Antibody Fv design against a bacterial polynucleotide kinase

This site asks a binder to satisfy charged, polar and nonpolar groups at once. On the target, a bacterial polynucleotide kinase, glutamates and lysines lie among hydrophobic side chains on two helices and nearby loops, and covering a charge without supplying a partner is costly. All structures and outcomes here come from computation, not experiment.

Target sequence: MEKTFAIDFDGVIHAYSRGWQASGDIYDKPIPGAREAMANLVSQGFQVAILTARLNPKFDDAPEQKKKIITWLAENEFAEGVHYHEVTNNKPSAIAYIDDRAVRFTNWDQTNEVLHDLVNKGGY

Starting Fv: VH: QVQLVESGGGVVQPGRSLRLSCAASGFTFSKNLMHWVRQAPGKGLEWVAVIYSQVGVASYIESVKGRFTISRDNSKNTLYLQMNSLRVEDTAVYYCALDEKRGMRGLNNWGQGTLVTVSS VL: DVVMTQSPLSLAVTLGQPASISCRSTQSLVFSNGIIVVNWFQQRPGQSPRRLIYKNSNRASGVPDRFSGSESGTDFTLKISRVEAEDVGLYYCMQVSQYPFTFGQGTKVEIK

Numbering is sequential along each chain. Each variant is compared with the parent sequence, the best design up to that point.

Variant 1. Heavy-chain leucine 33 to proline, in CDR-H1, is predicted to bind far worse. Leu33 packs against target Glu80, whereas the proline variant has no reliable placement on the target, so the cause is unclear. The parent sequence stays.

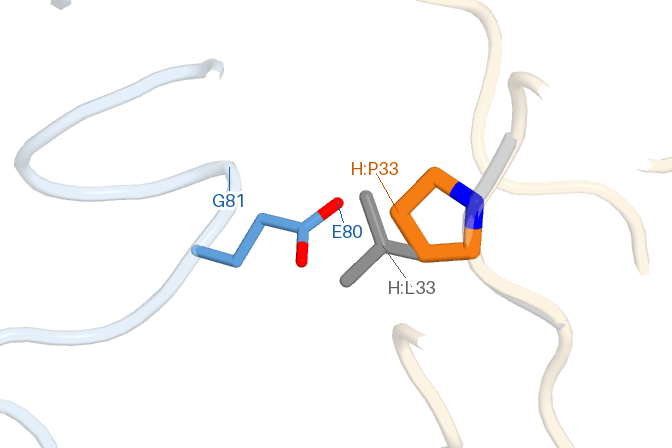
Heavy-chain leucine 33 to proline, overlaid on the parent pose near target Glu80 and Gly81, with the old side chain gray, the new orange and the target blue. The close-ups each come from a single predicted structure, whose polar contacts are dashed; a bond that most other predictions lack is treated as absent in the text.

Variant 2. The predicted effect of light-chain serine 32 to asparagine with tyrosine 99 to arginine is a large reduction in binding. Ser32 only grazes target Glu36, but Tyr99, in CDR-L3, rests on target Ala79 and Val82 and hydrogen-bonds to the Glu80 backbone. Arginine may suit that nonpolar patch poorly, though the pose is uncertain and either substitution could be responsible.

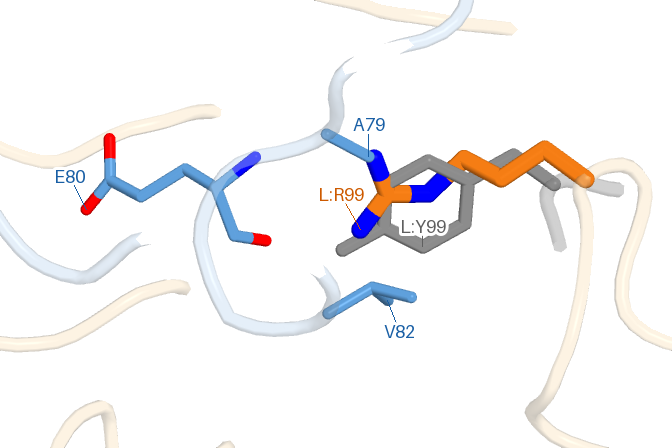
Light-chain tyrosine 99 to arginine, overlaid near target Ala79, Glu80 and Val82.

Variant 3. With heavy-chain serine 53 to aspartate and light-chain phenylalanine 31 to tyrosine, modelled binding is much weaker. Ser53 hydrogen-bonds to target Glu80 through backbone and side chain, while Phe31 has no consistent contact. No dependable pose emerges. Repulsion between aspartate and Glu80 is plausible but is not tested alone.

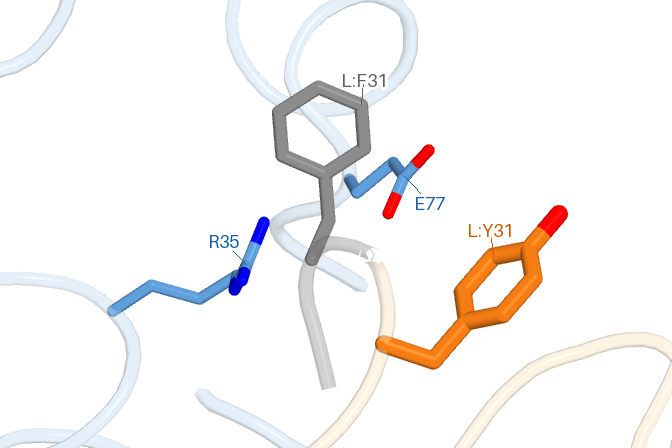
Light-chain phenylalanine 31 to tyrosine, overlaid near target Arg35 and Glu77.

Variant 4. Heavy-chain leucine 33 to arginine looks like a step backward in predicted binding. A positive charge might seem a good replacement for leucine against target Glu80, but the model cannot place the variant with confidence. Arginine may be too long for this space.

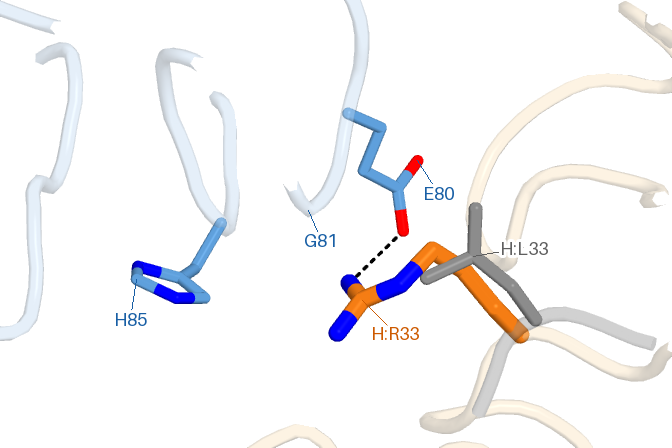
Heavy-chain leucine 33 to arginine, with target Glu80, Gly81 and His85.

Variant 5. The computed effect of heavy-chain glutamine 54 to glutamate, in CDR-H2, is an improvement. Glutamine scarcely reaches target Lys66, while glutamate forms a salt bridge with it, so the likely benefit is a complementary charge at almost unchanged size. Heavy-chain Arg102 also gains packing on target Gln47, as heavy-chain Lys101 loses a hydrogen bond there. This becomes the parent sequence.

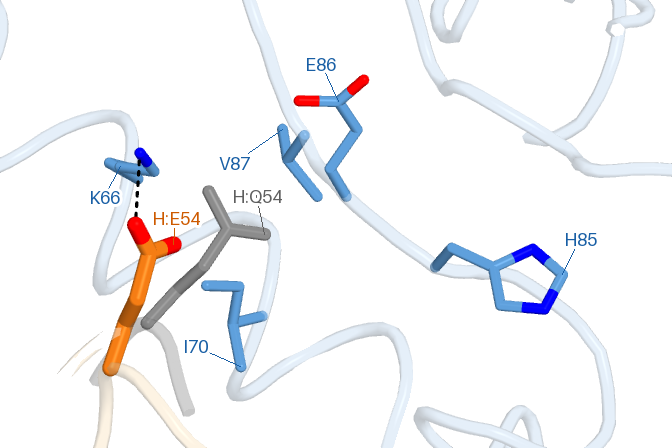
Heavy-chain glutamine 54 to glutamate, with target Lys66, Ile70 and His85.

Variant 6. For light-chain tyrosine 99 to glutamine, the interface is predicted to bind far worse, with no trustworthy pose. Glutamine can still donate a hydrogen bond, but it lacks the ring that covers target Ala79 and Val82. This single substitution suggests that hydrogen-bonding ability alone is not enough here.

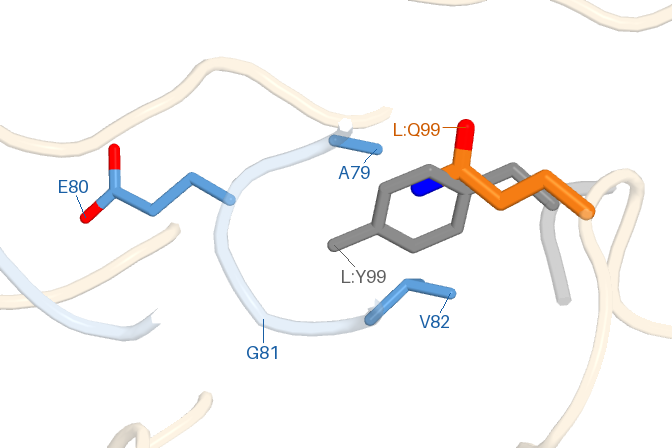
Light-chain tyrosine 99 to glutamine, overlaid near target Ala79, Glu80 and Val82.

Variant 7. Light-chain phenylalanine 31 to leucine with serine 97 to asparagine looks like an improvement in the model. Phe31, which in this parent packs on target Asn40, gives way to a leucine that brushes Ala39, Asn40 and Ser43. Position 97 only skims target Val82 before and after. Heavy-chain Val55, Val57 and Met104 gain packing on target Lys66, Ile70 and Ala39 respectively, while some packing on Gln47, Ser43 and Val82 is lost. The Fv may be settling differently, but neither substitution can be credited alone. Both enter the parent sequence.

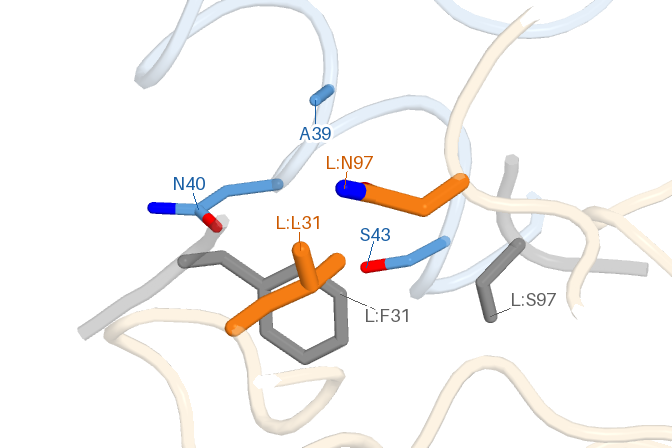
Light-chain phenylalanine 31 to leucine and serine 97 to asparagine, with target Ala39, Asn40 and Ser43.

Variant 8. The effect of heavy-chain tyrosine 52 to methionine with light-chain leucine 31 to histidine is a steep drop in predicted binding. Tyr52 spans target Ile70, Ala79 and Glu80 and hydrogen-bonds to the Glu80 backbone, while Leu31 makes only light contact. Methionine has neither ring nor hydroxyl, making it the likelier cause, though the pair yields no reliable pose.

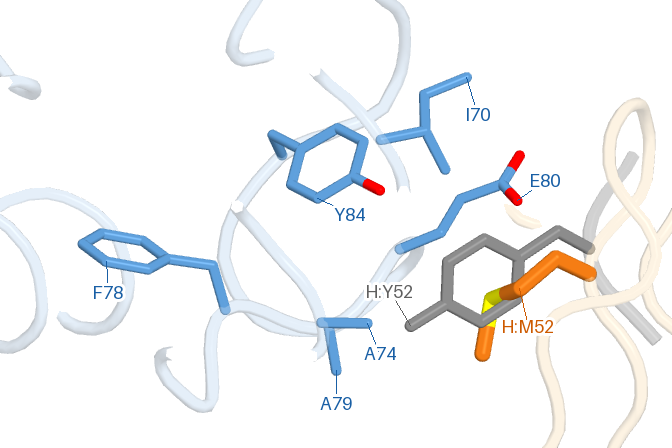
Heavy-chain tyrosine 52 to methionine, with target Ile70, Ala79 and Glu80.

Variant 9. For heavy-chain glycine 103 to histidine, in CDR-H3, modelled binding is weaker. Glycine lies lightly against target Val42, Ser43 and Gly45. Histidine packs on Gly45 and hydrogen-bonds to its backbone, but neighboring heavy-chain Met104 loses its packing on Val42. The added contacts may not repay the disturbance to the loop.

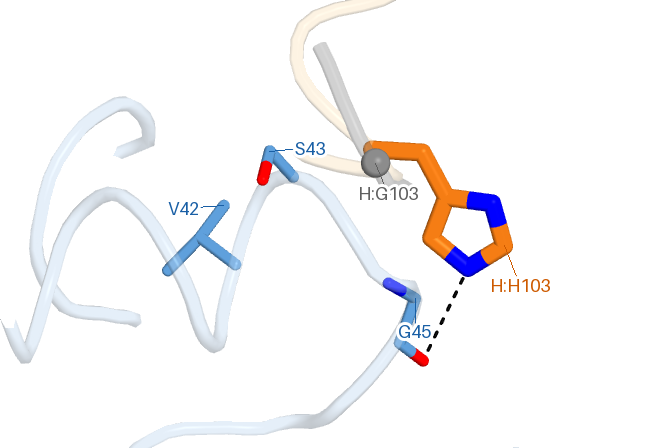
Heavy-chain glycine 103 to histidine, with target Val42, Ser43 and Gly45.

Variant 10. Heavy-chain lysine 101 to tyrosine with light-chain isoleucine 35 to leucine looks like a long step backward in predicted binding. Lys101 makes a salt bridge with target Glu80 and hydrogen bonds with His85, and Ile35 packs on target Ser43 and Gln44. One substitution removes a charge and the other shifts a branch point. The pose is uncertain, and their effects cannot be separated.

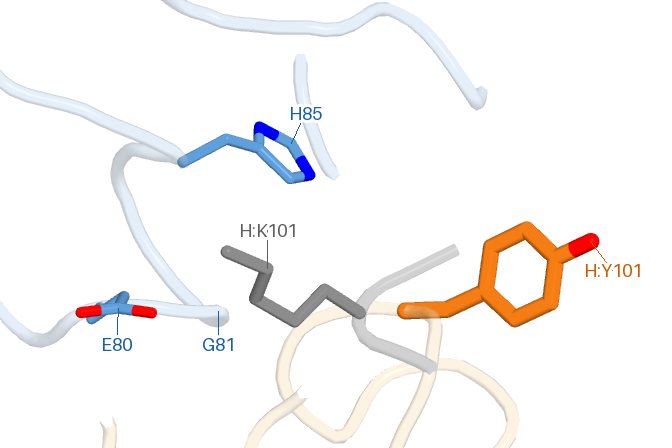
Heavy-chain lysine 101 to tyrosine, overlaid near target Glu80, Gly81 and His85.

Variant 11. The effect of heavy-chain leucine 33 to proline, judged against the current parent, is a predicted improvement. Proline packs on target Glu80 as leucine does, and light-chain Tyr99 regains target Val82. However, heavy-chain Tyr52 loses its hydrogen bond to Glu80, and heavy-chain Lys101 loses its salt bridge and one hydrogen bond to His85, so the contacts do not explain the gain. The same substitution fares badly in variant 1, which suggests that it depends on the changes adopted since. It joins the parent sequence.

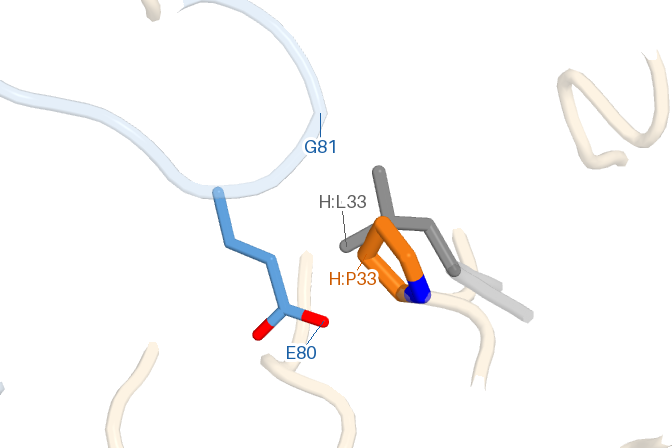
Heavy-chain leucine 33 to proline, with target Glu80 and Gly81.

Variant 12. With heavy-chain glycine 103 to serine and light-chain leucine 31 to aspartate, the Fv is expected to bind far worse. Both original residues sit loosely against the target helix bearing Ser43, and the variant has no settled pose. Position 103 may need glycine's flexibility, as variant 9 suggests, or a charge at 31 may be unwelcome.

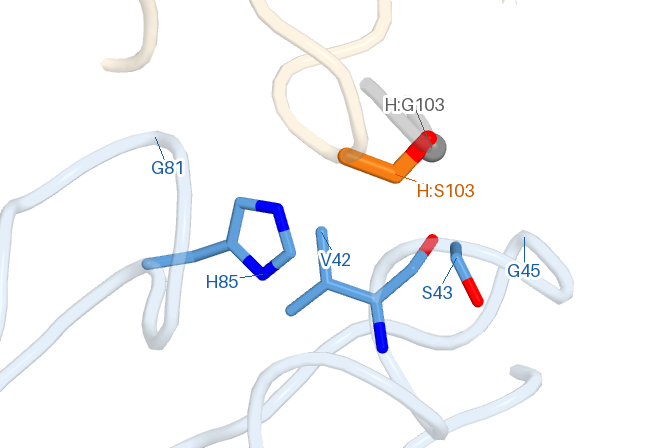
Heavy-chain glycine 103 to serine, overlaid near target Val42, Ser43 and Gly45.

Variant 13. Heavy-chain asparagine 32 to aspartate with light-chain asparagine 33 to histidine looks much worse in the prediction. Asn32 lies at the edge of target Glu80, and Asn33 hydrogen-bonds to target Ser43 and the Asn40 backbone. Aspartate could repel Glu80 and histidine could spoil those bonds, but the uncertain pose confirms neither.

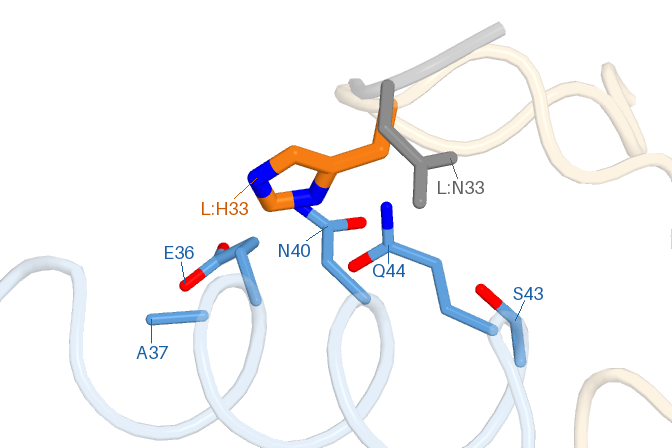
Light-chain asparagine 33 to histidine, overlaid near target Asn40, Ser43 and Gln44.

Variant 14. The computed effect of heavy-chain arginine 102 to threonine with light-chain tyrosine 99 to proline is a large reduction in binding. Threonine loses the salt bridge to target Glu2 and finds no lasting contact. Proline keeps target Ala79 but gives up Val82 and the Glu80 backbone hydrogen bond. Both losses probably matter, outweighing small gains at target His85 and Ala39. The parent sequence stays.

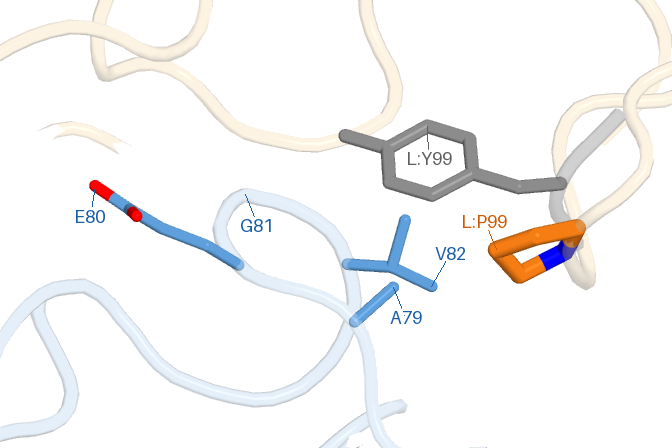
Light-chain tyrosine 99 to proline, with target Ala79, Glu80 and Val82.

The best design overall is variant 11, carrying heavy-chain Pro33 and Glu54 and light-chain Leu31 and Asn97. It has a confidently modelled interface and is predicted to bind far better than the starting Fv.

Final Fv: VH: QVQLVESGGGVVQPGRSLRLSCAASGFTFSKNPMHWVRQAPGKGLEWVAVIYSEVGVASYIESVKGRFTISRDNSKNTLYLQMNSLRVEDTAVYYCALDEKRGMRGLNNWGQGTLVTVSS VL: DVVMTQSPLSLAVTLGQPASISCRSTQSLVLSNGIIVVNWFQQRPGQSPRRLIYKNSNRASGVPDRFSGSESGTDFTLKISRVEAEDVGLYYCMQVNQYPFTFGQGTKVEIK

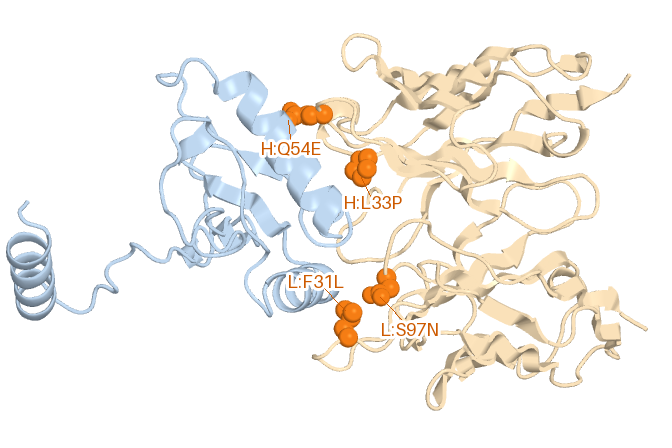
The final complex, with the target pale blue, the binder pale orange and the changed side chains as orange spheres.

The predictions favor a binder that surrounds the target's Ala79 to Val82 loop, with tyrosines at light-chain 99 and, less certainly, heavy-chain 52, and a small hydrogen-bond donor, heavy-chain Ser53, at Glu80. They favor complementary charges: heavy-chain Glu54 for target Lys66 and heavy-chain Arg102 for target Glu2. On the target helices, nonpolar heavy-chain Val55 and Val57 cover Ile70, heavy-chain Met104 and light-chain Ile35 pack around Ser43, and light-chain Ser32 and Asn33 hydrogen-bond to Asn40.

They disfavor replacing light-chain Tyr99, enlarging heavy-chain Gly103 and putting arginine at heavy-chain 33, where proline helps only in the later background. New acidic residues near target Glu80 also look risky, although they are tested only alongside other substitutions.